Target, a HicB family antitoxin of a type II toxin-antitoxin system from Gammaproteobacteria (possibly a single domain): MFDPTEYNITIRKVIIDGESVFEATIKELPDVAEYADSYSEAYELAIDTIETAAAMFAQAGKPFPSPYKQEQDYCATPILGYT

Starting binder, a 126-residue nanobody: QVQLVESGGGLVQPGGSLRLSCAASGSVFSLVSMGWYRQAPGKQRELVAHIDPDGRTDYADSVKGRFTISRDNAKNTVYLQMNSLKPEDTAVYYCNEQLTVKGGLGYYMPLGYESWGQGTQVTVSS

Predicted complex (target, then binder):
């Protein structure tokens, strides 16, 4: 079942032309960015973009990228210091 | 499966013209941006011209005013008209298609899925 909320969306405040805006990026679609005046609007645009992109892949007969699996942090901090 | 077939390359004298065609099959052509790239021996592949689904175009500085990209959505074909050809234009020319989406700001953004043709040789020599 397709669920756009499973995708890796990052929202952060950025400065563009001296203006503070929220940028939503999607890890699975790295060339996509949406901009809005609030977190919720940026999230909604990102969700809409994911839904639209999935429909376009389906229309093109191509498999849409699956959500990247969330990394599991088993023993990351002490072990990461050796690699 | 998208297949892109280039044609129209060849040998031409400096100052001459060629028209490249790229026929797409297996594509939803209205959903893709199209581009022409070129690669000379020992050089990196470089963008020559790009056209989005709305027909907006962009060109490398080295070809502005000499090359024109166009698309015919009814024929699933993109063209590159190359005028005033120079020896520096000698390269293999590749057709490219990218699946895109129009974002909330009205710009097309590539979705990370692209297809390439096999290329057609253009040689400009006296």
């Amino acid at each position: 079942m397709f669920d756009p909320t499973e995708y890796n969306i990052t929202i952060r405040k950025v400065i563009i032309d001296g203006e503070s805006v929220f940028e939503a990026t999607i890890k699975e679609l790295p060339d996509v960015a949406e901009y809005a005046d609030s977190y919720s609007e940026a999230y909604e645009l990102a969700i809409d973009t994911i839904e639209t992109a999935a429909a376009m892949f389906a229309q093109a007969g191509k498999p849409f990228p699956s959500p990247y699996k969330q990394e599991q942090d088993y023993c990351a901090t002490p072990i990461l210091g050796y690699t | 499966q998208v297949q892109l077939v280039e044609s129209g390359g060849g040998l031409v004298q400096p100052g001459g013209s060629l028209r490249l065609s790229c026929a797409a099959s297996g594509s939803v052509f209205s959903l893709v941006s199209m581009g022409w790239y070129r690669q000379a021996p020992g050089k990196q592949r470089e963008l020559v011209a790009h056209i989005d689904p709305d027909g907006r175009t962009d060109y490398a500085d080295s070809v502005k005013g000499r090359f024109t990209i166009s698309r015919d959505n009814a024929k699933n074909t993109v063209y590159l008209q190359m005028n005033s050809l120079k020896p520096e234009d000698t390269a293999v020319y590749y057709c490219n298609e990218q699946l895109t989406v129009k974002g909330g700001l009205g710009y097309y953004m590539p979705l990370g899925y692209e297809s390439w043709g096999q290329g057609t040789q253009v040689t400009v020599s006296s």

The site spanned a helical stretch of the target from Leu45 to Ala60, the strand residues Glu34 and Tyr35, and loop residues including Asp31, Val32, Ala33 and Lys62. The nanobody met it mainly through CDR3, with help from CDR1. Numbering runs sequentially along each chain, without an antibody numbering scheme.

Every structure and binding outcome here was computed, and none was measured. Each step made one mutation in the incumbent, the best binder up to that point, and was compared with it.

## Step 1: p.Leu111Phe

The CDR3 mutation p.Leu111Phe was predicted to weaken binding sharply. Leucine had rested against the target's Ala53 and Phe57, while the variant could not be placed reliably. Phenylalanine is also hydrophobic, so its larger, rigid ring may have been the difficulty. The incumbent stayed.

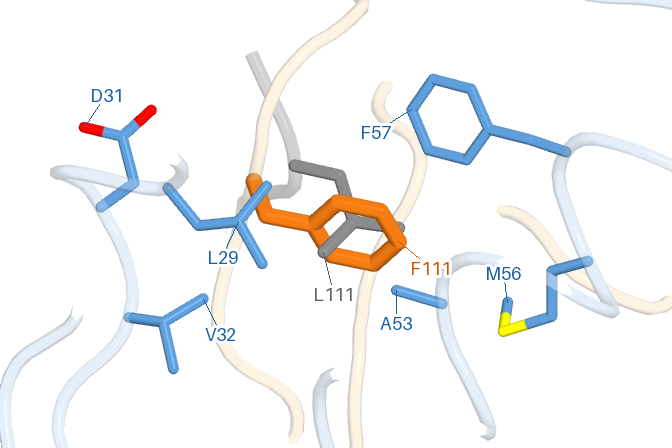
The p.Leu111Phe mutation near target Ala53, Met56 and Phe57, with the old side chain gray, the new one orange and target residues blue. Each close-up shows one of several predicted models, with close polar atoms joined by dashes; the text follows the consensus of the predictions, so the two can differ.

## Step 2: p.Gly104Arg

With p.Gly104Arg in CDR3, predicted affinity was essentially unchanged. Arginine preserved glycine's backbone hydrogen bond to the target's Glu34 and added packing against Leu45. There was evidently room for a side chain, but this one brought no clear benefit and was not kept.

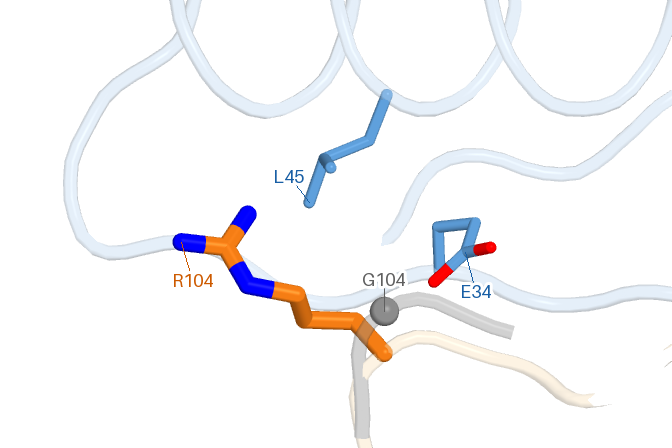
The p.Gly104Arg mutation beside target Glu34 and Leu45.

## Step 3: p.Gly26Arg

In CDR1, p.Gly26Arg was predicted to impair binding. Glycine had only grazed the target's Ala60, whereas arginine formed a hydrogen bond to its backbone. That gain does not explain the result, though losing glycine's conformational freedom may have cost more than the bond returned. Gly26 remained.

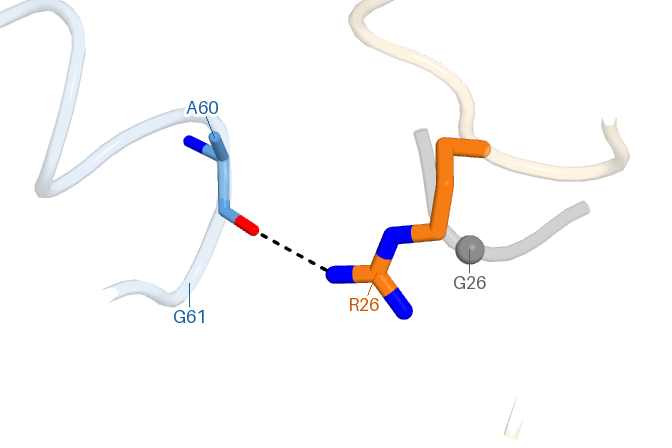
The p.Gly26Arg mutation near target Ala60 and Gly61.

## Step 4: p.Gly103Tyr

The CDR3 mutation p.Gly103Tyr was predicted to destabilize the complex severely. Glycine had made only faint contact with the target's Glu34, and tyrosine left no dependable binding arrangement. The loop may need a backbone shape here that glycine adopts easily. The mutation was discarded.

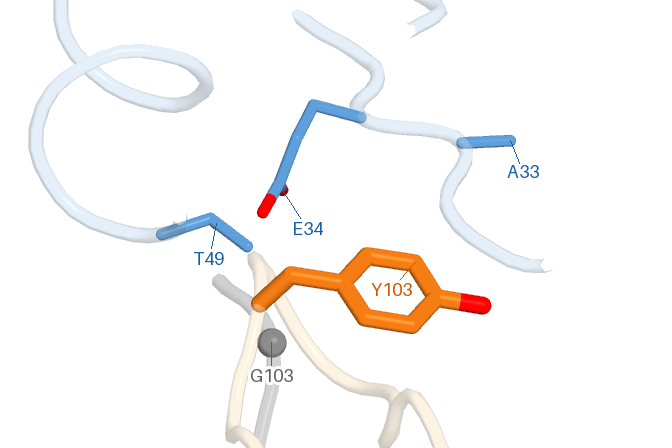
The p.Gly103Tyr mutation with target Ala33, Glu34 and Thr49.

## Step 5: p.Tyr113Arg

After p.Tyr113Arg in CDR3, predicted affinity fell steeply. Tyrosine had lain against the target's Phe57 and Lys62, partners that suit an aromatic ring. Arginine gave no trustworthy model of the complex, perhaps because it removed that ring and brought a positive charge toward the lysine. Tyr113 was retained.

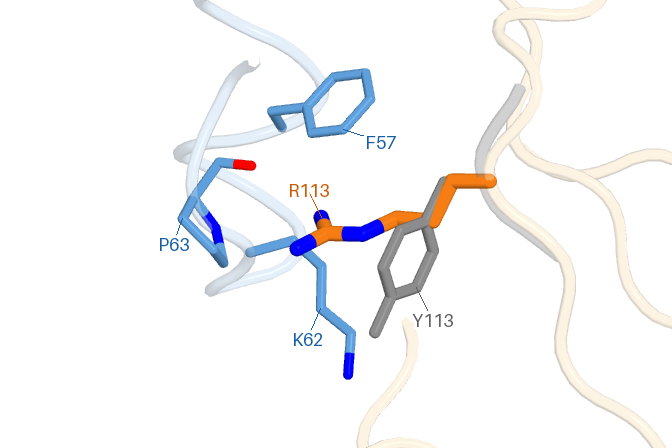
The p.Tyr113Arg variant laid onto the earlier design's pose, with target Phe57, Lys62 and Pro63.

## Step 6: p.Thr100Trp

The variant carrying p.Thr100Trp in CDR3 was predicted to bind far worse. Threonine had just brushed the target's Met56, and with tryptophan the binder's placement became uncertain. So slight a contact explains little, but the mutation may have disturbed the loop between binder Leu99 and Val101, which both packed on the helix. It was dropped.

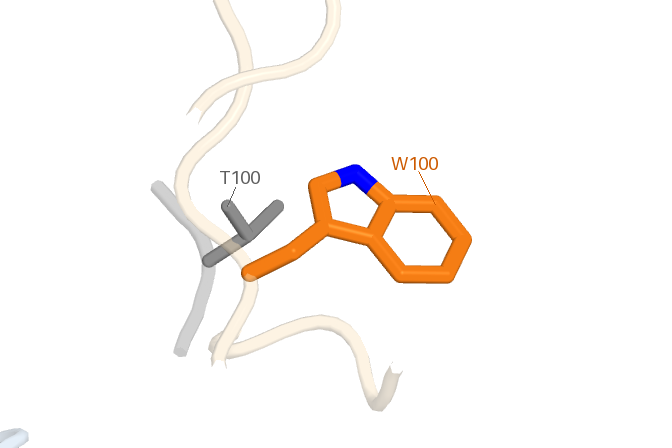
The p.Thr100Trp mutation, with no target residue close enough to be drawn.

## Step 7: p.Gly104His

The CDR3 mutation p.Gly104His was predicted to strengthen binding. Histidine held the backbone hydrogen bond to the target's Glu34 and reached Leu45, which glycine had not. Arginine had done the same without benefit, so these contacts alone cannot account for the gain. A compact ring may settle here more readily than a long, flexible chain. This variant became the incumbent.

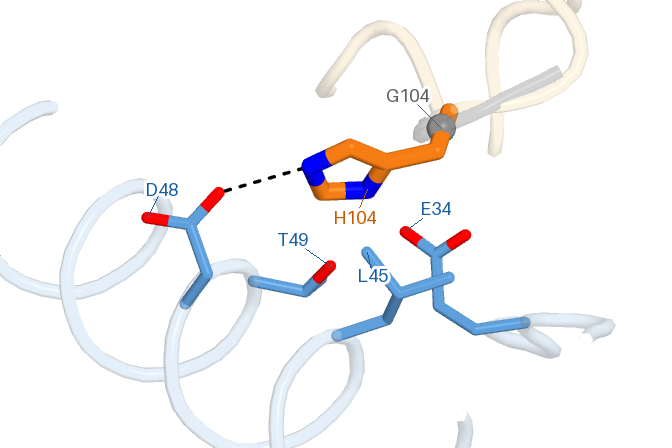
The p.Gly104His mutation among target Glu34, Leu45, Asp48 and Thr49.

## Step 8: p.Val101Ala

Predicted affinity fell with p.Val101Ala in CDR3. Valine had fitted against Thr52 and Met56 on the target's helix, while alanine scarcely reached either. Removing valine's two methyl groups probably left that surface poorly covered. The incumbent kept Val101.

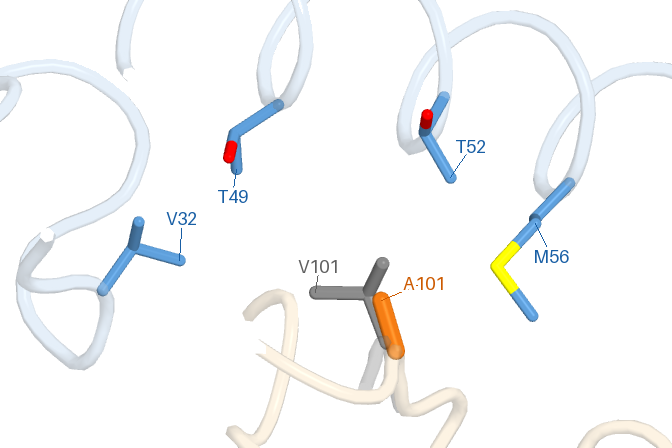
The p.Val101Ala mutation facing target Thr49, Thr52 and Met56.

## Step 9: p.Val28Gln

The CDR1 mutation p.Val28Gln was predicted to leave binding about the same. In the incumbent, valine only skimmed the target's Gln59 and Ala60. Glutamine pressed more closely on Gln59, and binder Leu99 picked up Ala60. This edge of the site seemed to accept either a polar or a nonpolar residue, and Val28 stayed.

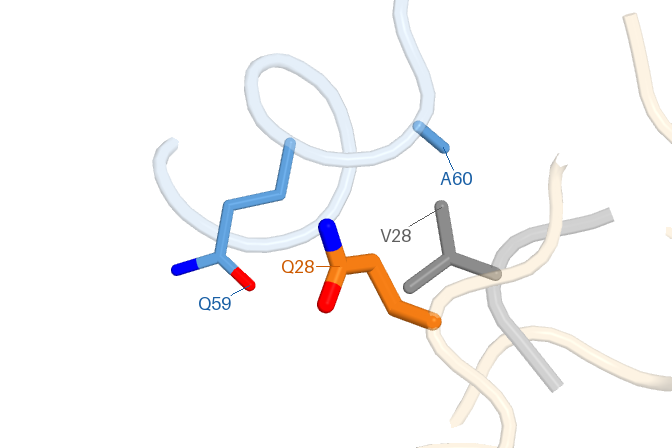
The p.Val28Gln mutation beside target Gln59 and Ala60.

## Step 10: p.Leu111Arg

In CDR3, p.Leu111Arg was predicted to impair binding greatly. Leucine's fit against the target's Ala53 and Phe57 gave way to a complex that could not be modelled with confidence. Burying a charge there would be costly, although the result with phenylalanine suggested that size and shape mattered too. The mutation was rejected.

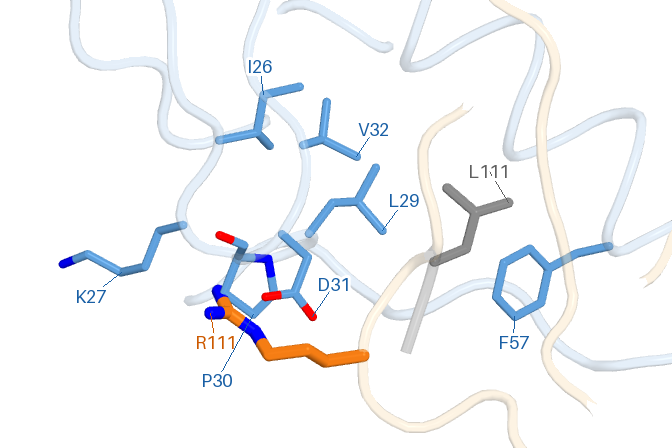
The p.Leu111Arg variant laid onto the earlier design's pose, near target Leu29, Asp31, Val32 and Phe57.

## Step 11: p.Gly103Arg

With p.Gly103Arg in CDR3, the binder was predicted to bind much worse. Glycine had lightly touched the target's Glu34, an attractive partner for arginine in principle, yet no reliable arrangement emerged. Since tyrosine had fared similarly, backbone geometry or lack of space seemed a likelier cause than any particular chemistry. Gly103 was preserved.

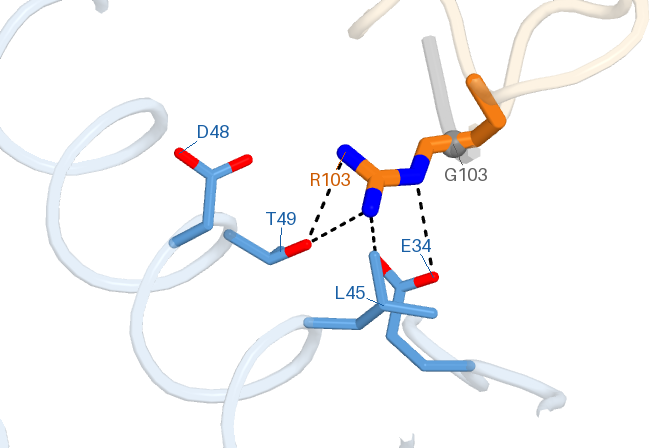
The p.Gly103Arg mutation near target Glu34, Leu45, Asp48 and Thr49.

## Step 12: p.Leu111Tyr

The CDR3 mutation p.Tyr at position 111, p.Leu111Tyr, was predicted to destabilize the complex markedly. Like phenylalanine and arginine, tyrosine offered no convincing replacement for leucine's packing on the target's Ala53 and Phe57. All three are larger than leucine, which suggested a snug hydrophobic space. The incumbent stood.

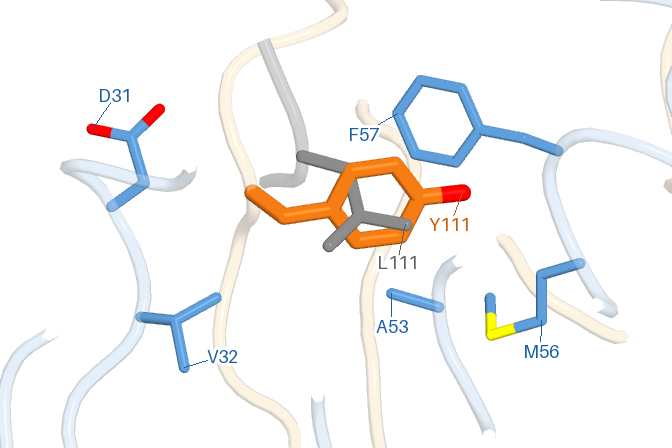
The p.Leu111Tyr mutation with target Val32, Ala53, Met56 and Phe57.

## Step 13: p.Pro110Asp

Binding was predicted to weaken with p.Pro110Asp in CDR3. Proline had sat against the target's Asp31, whereas aspartate made only glancing contact with Asp31 and Val32. Binder Leu99 again reached Ala60, but this did not compensate. Repulsion between the aspartates and the loss of proline's rigidity were both plausible causes. Pro110 remained.

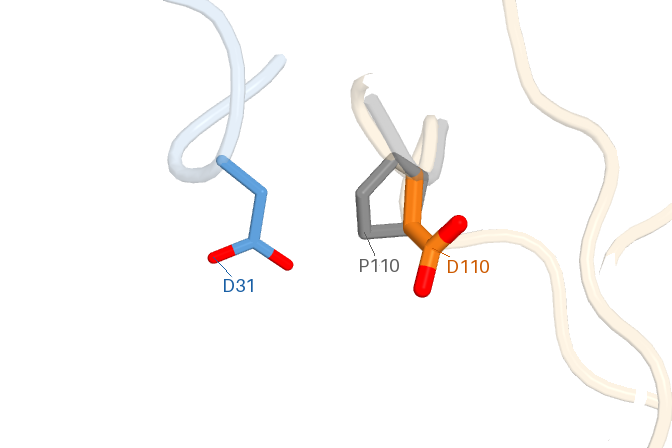
The p.Pro110Asp mutation next to target Asp31.

## Step 14: p.Leu31Ile

Predicted affinity rose with p.Leu31Ile in CDR1. Leucine had packed on the target's Met56 and Gln59, while isoleucine kept only Met56, and binder Leu99 gained Ala60. That Leu99 contact had also appeared in variants that did no better, so the contacts leave the gain largely unexplained. Isoleucine's branching near the backbone may have suited the loop or the methionine better. The mutation joined His104 in the new incumbent.

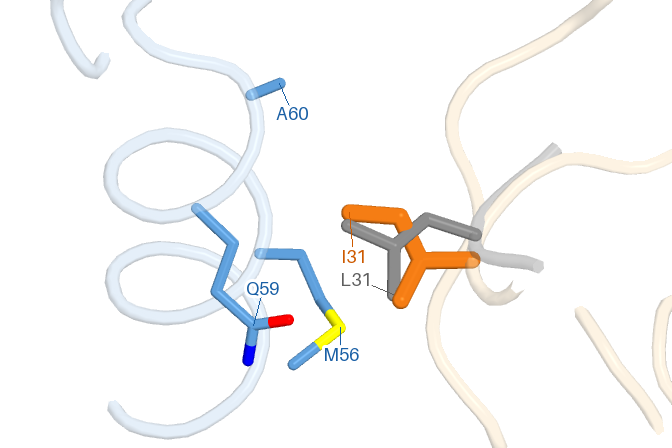
The p.Leu31Ile mutation beside target Met56, Gln59 and Ala60.

## Step 15: p.His104Gly

Restoring glycine in CDR3 with p.His104Gly was predicted to impair binding. The backbone hydrogen bond to the target's Glu34 survived, but histidine's packing against Glu34 and Leu45 disappeared. This supported a contribution from the ring itself, even with Ile31 present in the binder. His104 was kept.

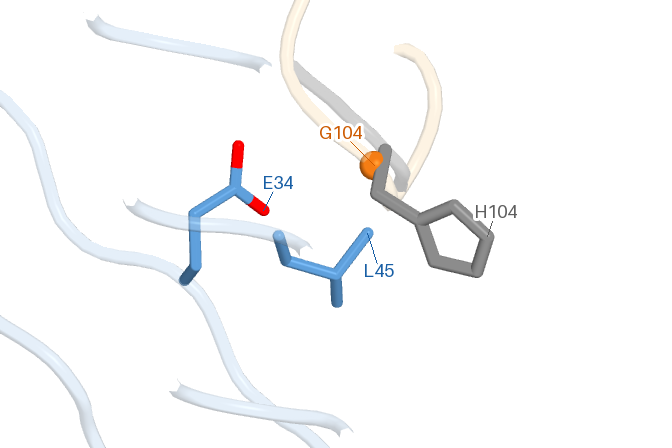
The p.His104Gly mutation beside target Glu34 and Leu45.

## Step 16: p.Thr100Ala

The variant with p.Thr100Ala in CDR3 was predicted to bind worse. Threonine and alanine both only brushed the target's Met56, but contacts shifted around them. Binder Leu99 lost Met56 and Val101 gained it, while binder Val28 closed on Gln59 and Leu111 reached Leu29. With both a larger and a smaller replacement doing worse, threonine probably helped position the loop. The incumbent was unchanged.

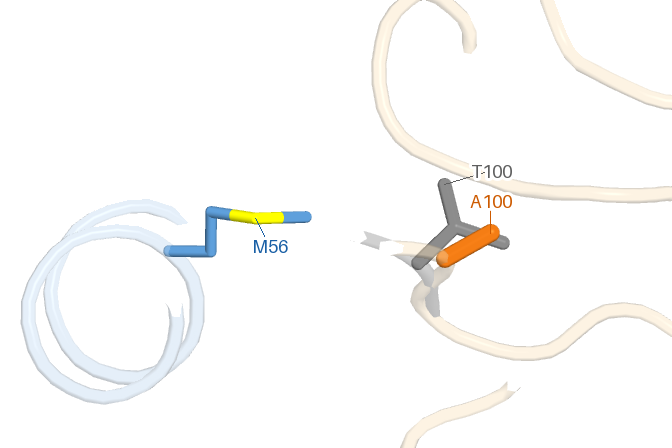
The p.Thr100Ala mutation near target Met56.

## The resulting binder

The best design overall carried p.Leu31Ile and p.Gly104His: QVQLVESGGGLVQPGGSLRLSCAASGSVFSIVSMGWYRQAPGKQRELVAHIDPDGRTDYADSVKGRFTISRDNAKNTVYLQMNSLKPEDTAVYYCNEQLTVKGHLGYYMPLGYESWGQGTQVTVSS

It was predicted to bind far better than the starting nanobody, although its modelled interface was only moderately confident.

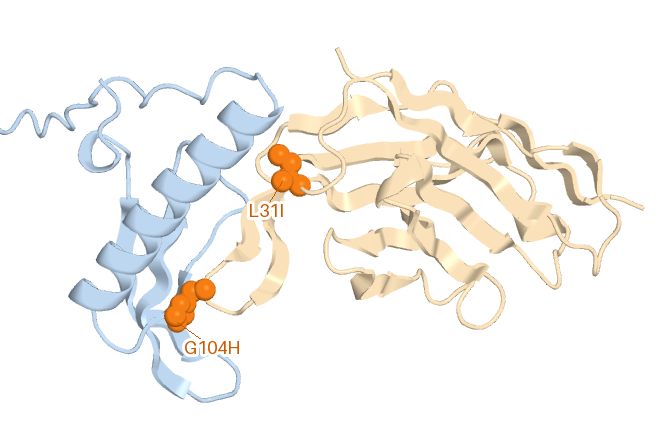
The whole final complex, with the target pale blue, the binder pale orange and the side chains that differ from the start shown as orange spheres.

## What the target wants from a binder

The predictions favored close-fitting, medium-sized hydrophobic side chains along the target's helix. Binder Leu111 covered Ala53, Met56 and Phe57, Val101 met Thr49 and Thr52, and Ile31 rested on Met56. At the helix's end, the binder's aromatic Tyr113 packed on Phe57 and Lys62 and hydrogen-bonded to the lysine.

Toward the target's strand and adjoining loop, the favored residues were His104, with its backbone bond to Glu34 and packing on Glu34 and Leu45, and Pro110 against Asp31. Binder Leu99 (on Met56, Phe57 and Ala60), Leu105 (on Tyr35) and Met109 (on Val32 and Ala33) also carried the interface, but were never varied.

The predictions argued against enlarging binder position 111, shrinking 101, putting arginine at 113 or placing aspartate at 110. They also favored keeping the binder's Gly26, Thr100 and Gly103, which hardly touched the target but may have shaped the loops that did.